# Shaping a minibinder for a bacterial peptidase domain

The target, a bacterial peptidase M15A C-terminal domain-containing protein: MGNLSAHFSREEFACPCGCGLCEPKKELVDLLEEMRKTLGAPVRINSGLRCEAHNQAVGGKDSSAHLCGEAADVSAEGGEKLFSAARAGFLAGAKRIGIGKNFVHVDVSGALPSPRLWTY

The starting binder, 66 residues long: SFQEFDINPKGLSKRQAMAIIEAIIRILGIPYEPEMSKEEILKELEEALKEGLISKKTFEELKKAL

Folding the sequences together gives this model.
Amino acid sequence: MGNLSAHFSREEFACPCGCGLCEPKKELVDLLEEMRKTLGAPVRINSGLRCEAHNQAVGGKDSSAHLCGEAADVSAEGGEKLFSAARAGFLAGAKRIGIGKNFVHVDVSGALPSPRLWTY
Amino acid sequence: SFQEFDINPKGLSKRQAMAIIEAIIRILGIPYEPEMSKEEILKELEEALKEGLISKKTFEELKKAL
């Protein structure tokens, strides 16, 4: 049992710089719980909250949904996991989905163009 | 390479979503054992286009990956 939901806790979303940002939006957590149900397996969050400094350091855009707790990058190593994670995002109703070679970005941004699907 | 597609992910059937994802994995060049044939993928893409769930531009881009 997590401290945000049945399967997710704040520390999974923490900005790696140690600044203390770790609180994602409830809507994002709800989306990730739906994805977990579809996957039938734990979801690993590679990136959740990013402070401005960390976001710049990893090449994120100034308008990144990670800055405001609206986005998560879900780990997906290998083609089968990439397929499964992307499918779970689609079925959970994420409006914004980015597909990388080893991760899937999902976000619930209200301010960014929607709907959107892209590749990295 | 960065590439955007005109798709409403929420509106797709399960099979349409599968077809789109398999096409995208081909664009990305990641090894993957396909669940659907090229003909099956194309059929689902044509259906999504007819339903207005993907644009003609997106349809042509995904079809090129097959």
């Amino acid at each position: 049992m997590g401290n945000l939901s049945a399967h997710f806790s704040r520390e999974e979303f923490a900005c790696p710089c140690g600044c203390g940002l770790c609180e994602p939006k409830k809507e994002l957590v709800d989306l990730l719980e739906e994805m977990r149900k579809t996957l039938g397996a734990p979801v690993r969050i590679n990136s959740g909250l990013r402070c401005e400094a960390h976001n710049q350091a990893v090449g994120g855009k100034d308008s990144s949904a990670h800055l405001c707790g609206e986005a998560a990058d879900v780990s997906a190593e290998g083609g089968e996991k990439l397929f499964s994670a992307a499918r779970a995002g689609f079925l959970a109703g994420a409006k914004r989905i980015g597909i990388g070679k080893n991760f899937v970005h999902v976000d619930v941004s209200g301010a960014l163009p929607s709907p959107r699907l892209w590749t990295y | 390479s960065f590439q955007e597609f005109d798709i409403n992910p929420k509106g797709l059937s399960k099979r349409q979503a599968m077809a789109i994802i398999e096409a995208i994995i081909r664009i990305l060049g990641i090894p993957y054992e396909p669940e659907m044939s090229k003909e099956e993928i194309l059929k689902e893409l044509e259906e999504a286009l007819k339903e207005g769930l993907i644009s003609k531009k997106t349809f042509e881009e995904l079809k090129k990956a097959l």

The binder's first strand pairs with the target's edge strand at L117 and T119. Its first helix lies against a largely hydrophobic target surface that includes F83, A86, F90, L91 and I99, near the positive R87 and K101.

All structures and binding effects here are computed, not measured, and may be mistaken. Each round changes binder residues in the running best, initially the starting design.

## Round 1: E4I and L28S

Strand residue E4 grazes target R116, L117 and W118, while helix residue L28 rests on I99 and T119. What do isoleucine and serine do here?

Prediction: The modelled interaction gets weaker, with no reliable pose. Serine may leave a hydrophobic gap, though E4I could also contribute.

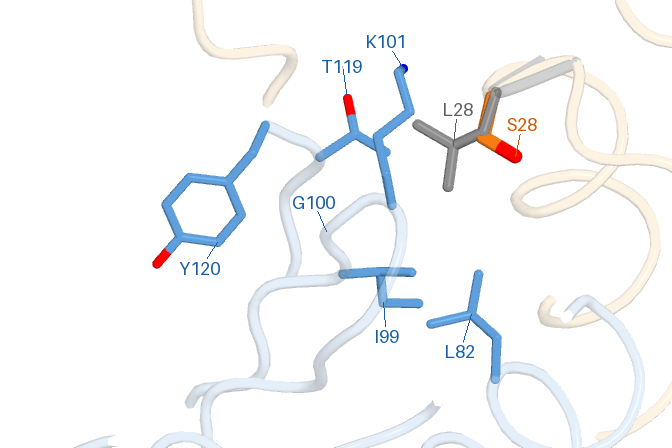
L28S near target I99 and T119, with the old side chain gray, the new one orange and target residues blue. In every panel, a dashed line is a polar contact in that particular model; some don't hold up in repeat predictions, and the text doesn't count them.

## Round 2: S1V and Q3T

Terminal S1 and strand residue Q3 both hydrogen-bond to target T119. How do two β-branched replacements fare?

Prediction: They weaken the modelled interaction and leave the pose uncertain. Both bonds involve backbone, so the side chains' role is unclear.

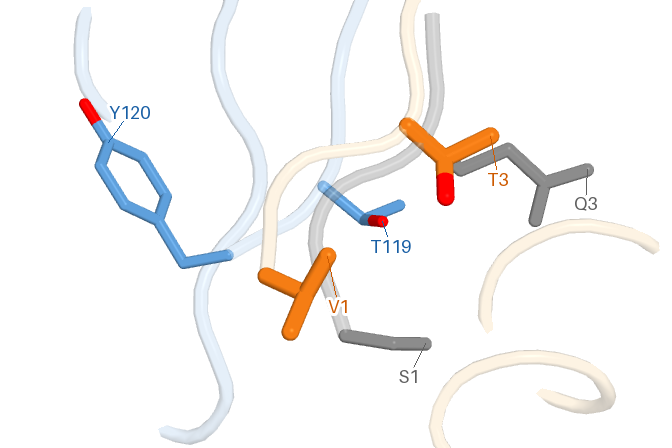
S1V and Q3T near target T119 and Y120.

## Round 3: Q3N and M18L

Q3 pairs with target T119, and helix residue M18 lies against F83. What follows from shortening both?

Prediction: A much weaker modelled interaction, without a dependable pose. Asparagine suits strands less well than glutamine, a possible cause that cannot be separated from M18L.

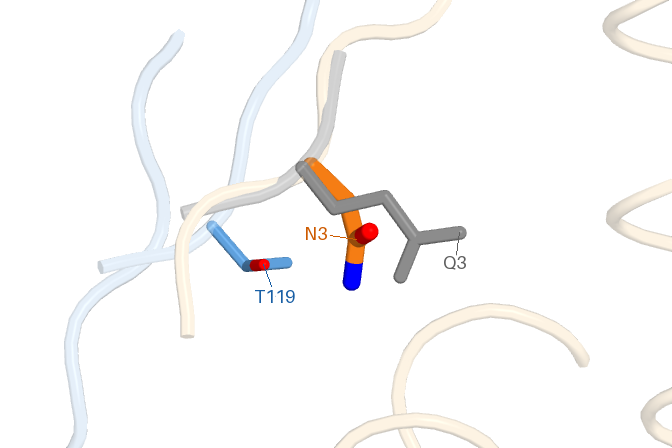
Q3N beside target T119.

## Round 4: Q3D and K14W

Q3 bonds to target T119, and K14 in the helix touches L91. What do an acid and a large ring bring?

Prediction: The modelled interaction gets far weaker, and no clear pose emerges. Aspartate may unsettle the strand, or tryptophan may crowd the helix contact.

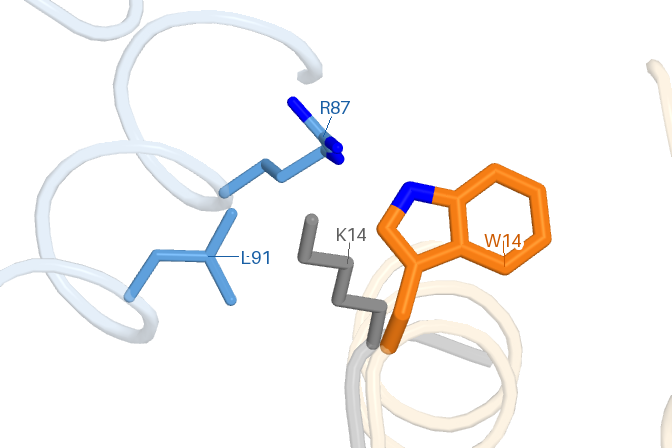
K14W near target R87 and L91, overlaid on the earlier design's pose.

## Round 5: F5N and E33G

Strand residue F5 pairs with target L117 and covers L117 and T119, while loop residue E33 brushes E80. What happens with smaller residues?

Prediction: The pose becomes uncertain as the modelled interaction weakens. Losing the ring's hydrophobic cover is a plausible cause, although glycine may also loosen the loop.

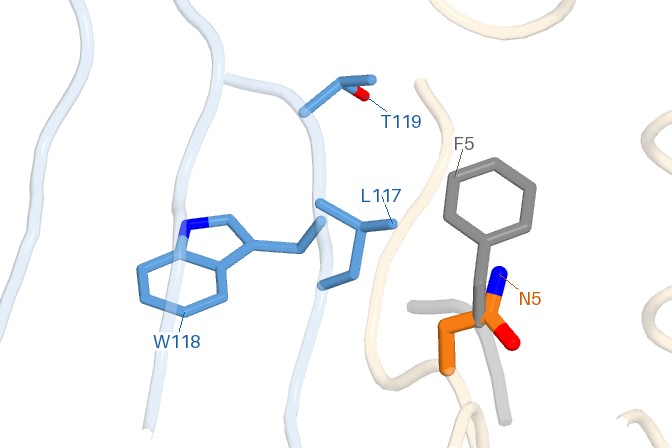
F5N near target L117, W118 and T119.

## Round 6: S1W

S1 makes a backbone hydrogen bond to target T119. What does tryptophan do at this end of the chain?

Prediction: It gives a weaker modelled interaction and no trustworthy pose. Its bulk may be awkward here, but no contacts confirm that.

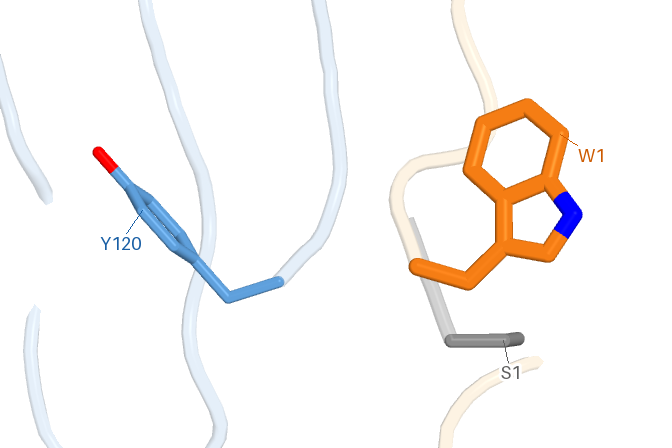
S1W near target Y120, overlaid on the earlier design's pose.

## Round 7: E4Y

E4 only skims target R116, L117 and W118. How does tyrosine compare?

Prediction: The modelled interaction gets much stronger, making this the running best. Y4 settles against W118, and binder F2 gains contact with Y120. The ring probably offers W118 a broad surface that glutamate cannot.

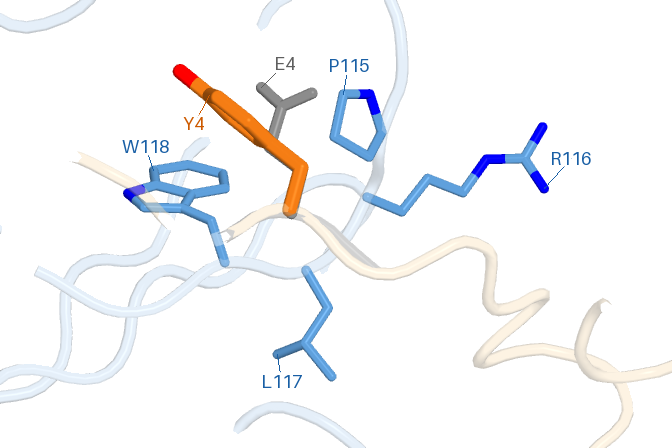
E4Y beside target P115, R116, L117 and W118.

## Round 8: I21V and L28N

Helix residue I21 sits among target F83, A86, R87 and F90, and L28 covers I99 and T119. What follows with valine and asparagine?

Prediction: The modelled interaction is far weaker, with no settled pose. Valine may underfill its pocket, and asparagine may be too polar for I99.

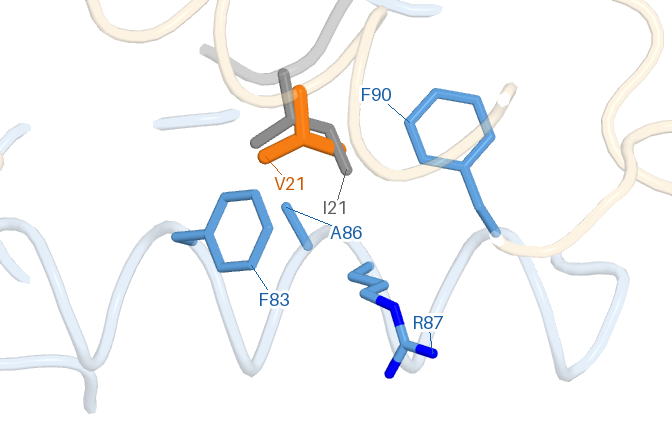
I21V among target F83, A86, R87 and F90.

## Round 9: I21Y and Y32F

I21 fills the space between target F83 and F90, while loop residue Y32 lies on G79, E80 and F83. What if one gains a ring and the other loses its hydroxyl?

Prediction: Again the pose is unreliable and the modelled interaction much weaker. Tyrosine may overfill the pocket, though the lost hydroxyl could matter too.

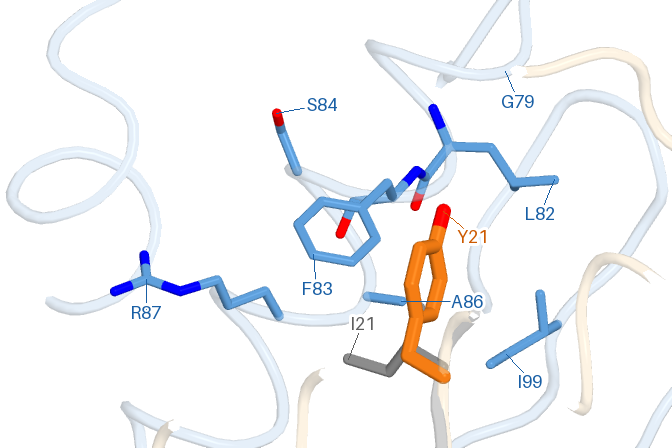
I21Y near target F83, A86 and R87, overlaid on the earlier design's pose.

## Round 10: M18K and E22Y

Helix residues M18 and E22 both start out touching target F83. How do lysine and tyrosine fare?

Prediction: Together they strengthen the modelled interaction, and both join the running best. K18 contacts F83 and R87, while Y22 only brushes F83. Binder I25 gains L82, and L28 gains K101. The helix may sit more snugly, despite K18 and R87 sharing a positive charge.

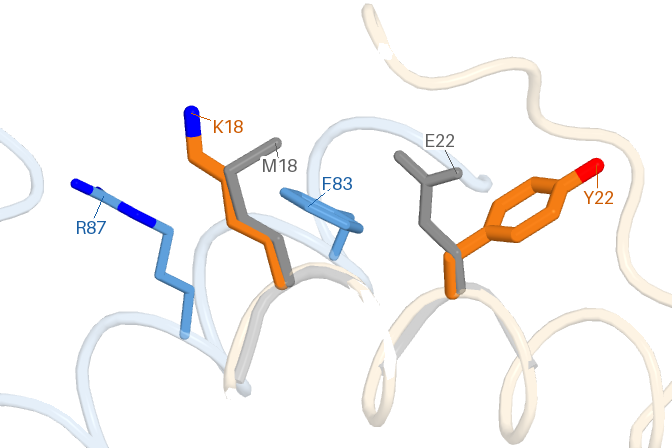
M18K and E22Y near target F83 and R87.

## Round 11: K18D and I25L

K18 touches target F83 and R87, and helix residue I25 touches L82 and F83. What do a charge reversal and an isomer swap achieve?

Prediction: The modelled interaction stays about the same, so neither is kept. D18 retains F83 and forms a salt bridge with R87, while L25 keeps both neighbours. The bridge may be worth little, or I25L may offset it.

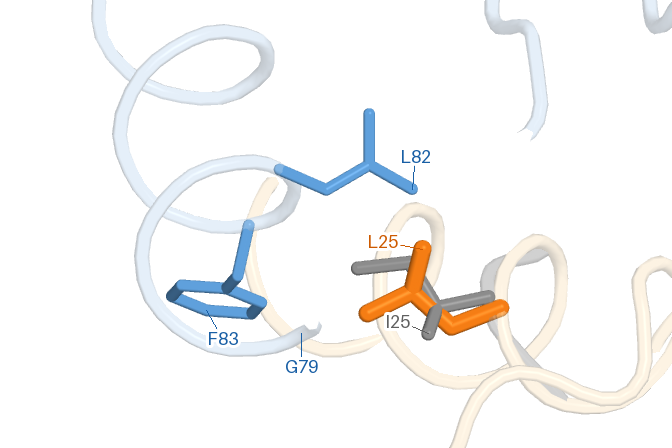
I25L near target G79, L82 and F83.

## Round 12: Y4P and Y32E

Y4 rests on target R116 and W118, and Y32 on G79, E80 and F83. What do proline and glutamate do in their place?

Prediction: The modelled interaction weakens sharply, leaving no credible pose. Proline probably distorts the strand, and glutamate may repel E80.

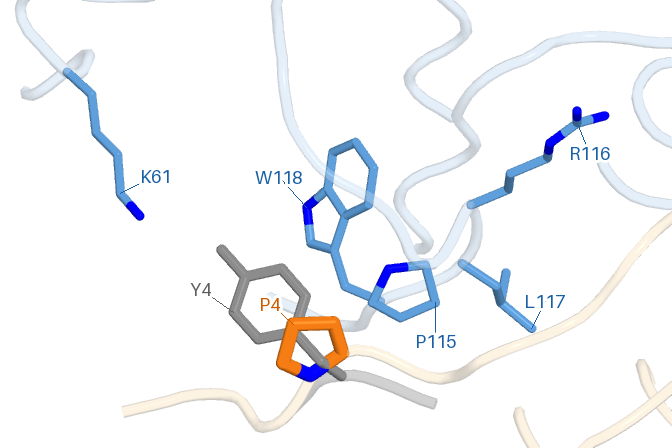
Y4P near target R116, L117 and W118.

## Round 13: F2L and K18I

Just before the strand, F2 contacts target K61, W118 and Y120, while K18 contacts F83 and R87. How do two aliphatic residues compare?

Prediction: They make the modelled interaction much weaker. L2 keeps W118 and Y120 but loses K61, and I18 keeps only F83. Reduced reach at either position may be responsible.

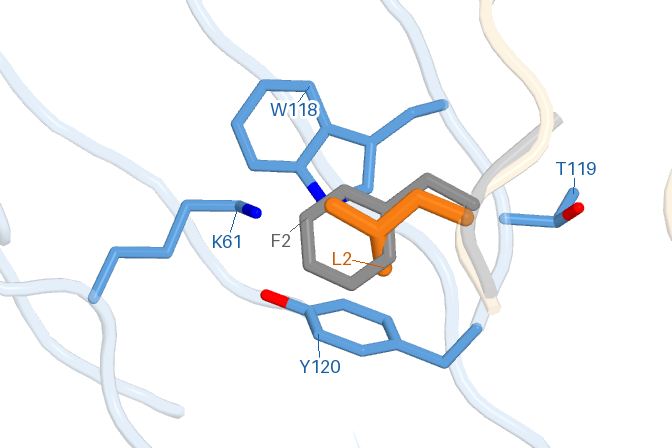
F2L near target K61, W118 and Y120.

## Round 14: I30L and Y32S

In the loop after the helix, I30 touches target K101, and Y32 covers G79, E80 and F83. What changes with leucine and serine?

Prediction: The modelled interaction becomes far weaker. L30 retains K101, but S32 makes no lasting contact. Binder F5, I25 and L28 lose W118, L82 and K101 respectively, suggesting that the ring may help seat the whole binder.

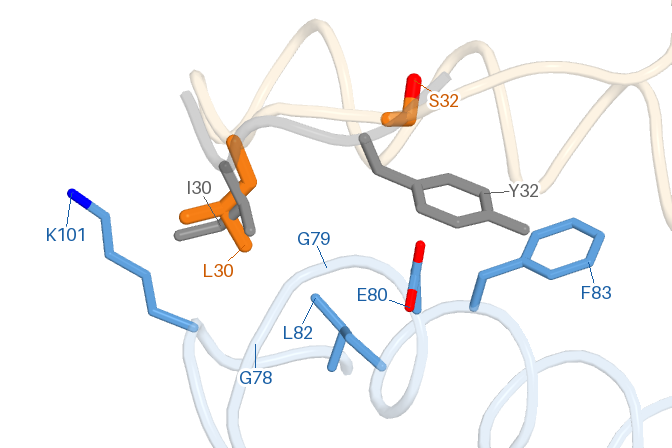
I30L and Y32S near target G79, E80, F83 and K101.

## Round 15: I30M

I30 leans on target K101. What does a longer, unbranched side chain do?

Prediction: The modelled interaction gets weaker. M30 reaches G78 and L82 as well as K101, so contacts alone do not explain this. Methionine's flexibility may carry a cost.

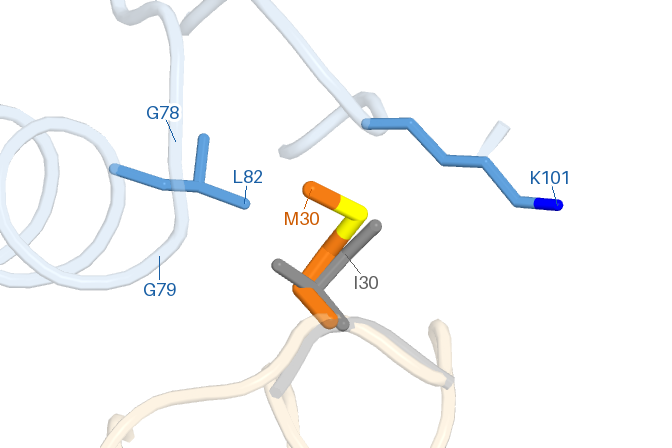
I30M near target G78, L82 and K101.

## Round 16: L28A and Y32W

L28 touches target I99, K101 and T119, and Y32 touches G79, E80 and F83. What if one shrinks while the other grows?

Prediction: The result is a much weaker modelled interaction with a doubtful pose. Alanine may leave a cavity, or tryptophan may not fit.

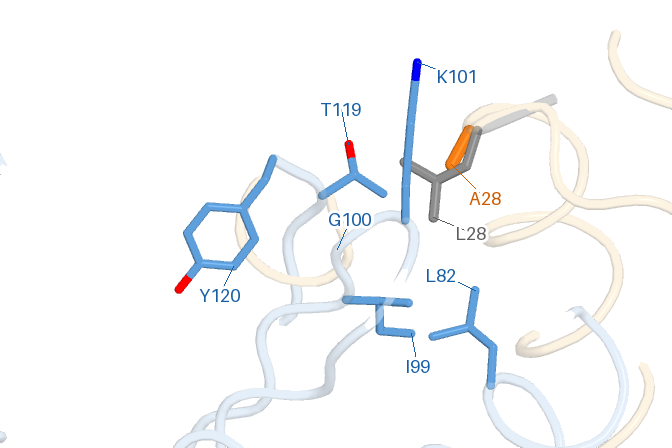
L28A near target I99, K101 and T119, overlaid on the earlier design's pose.

## Round 17: K14R and A17M

In the running best, helix residues K14 and A17 only graze target L91 and F90, respectively. What do arginine and methionine bring?

Prediction: The modelled interaction gets stronger, and both are kept. R14 lies against L91, though near the like-charged R87, and M17 covers F90 and L91. Binder I7 gains F90 as L12 loses it. Fuller hydrophobic coverage probably helps, but neither change is tested alone.

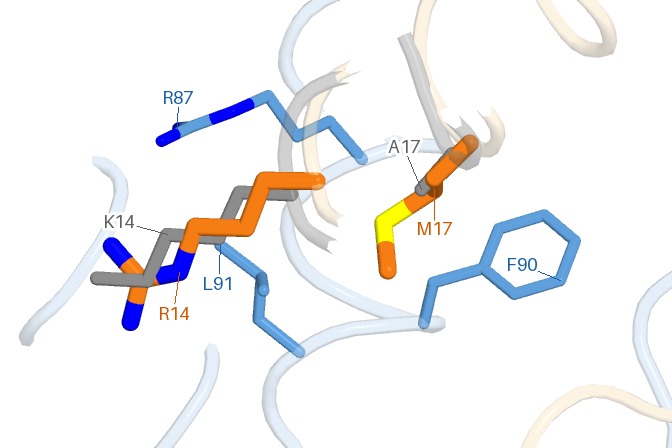
K14R and A17M near target R87, F90 and L91.

## The final design

The best design carries E4Y, K14R, A17M, M18K and E22Y. Its pose is confidently modelled, and its predicted interaction is far stronger than at the start.

Final sequence: SFQYFDINPKGLSRRQMKAIIYAIIRILGIPYEPEMSKEEILKELEEALKEGLISKKTFEELKKAL

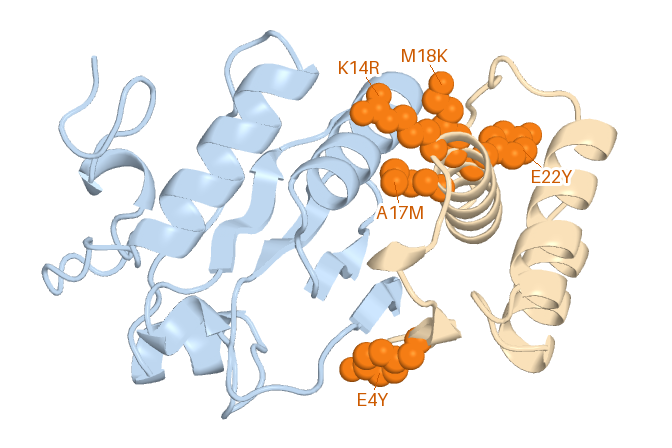
The whole final complex, with the target pale blue, the binder pale orange and side chains that differ from the start as orange spheres.

## What this target wants

The predictions favor a strand paired with target L117 and T119 through binder positions 3 and 5, with aromatic side chains at 2, 4 and 5. Tyrosine at 4, against target W118, is the only gain traced to a single change.

Along the helix, they favor hydrophobic side chains of fitting size: M17 on target F90 and L91, I21 between F83 and F90, I24 and L28 on I99, and I25 on L82 and F83. Binder I30 and Y32 complete the interface at target K101 and G79, E80 and F83. Charge pairing with R87 shows no clear benefit, and positive residues at 14 and 18 are tolerated.

The predictions argue against tryptophan at binder position 1 and methionine at 30. They also discourage replacing Q3, F5, I21 or Y32, shrinking L28, or putting proline in the strand, although those warnings all rest on paired changes.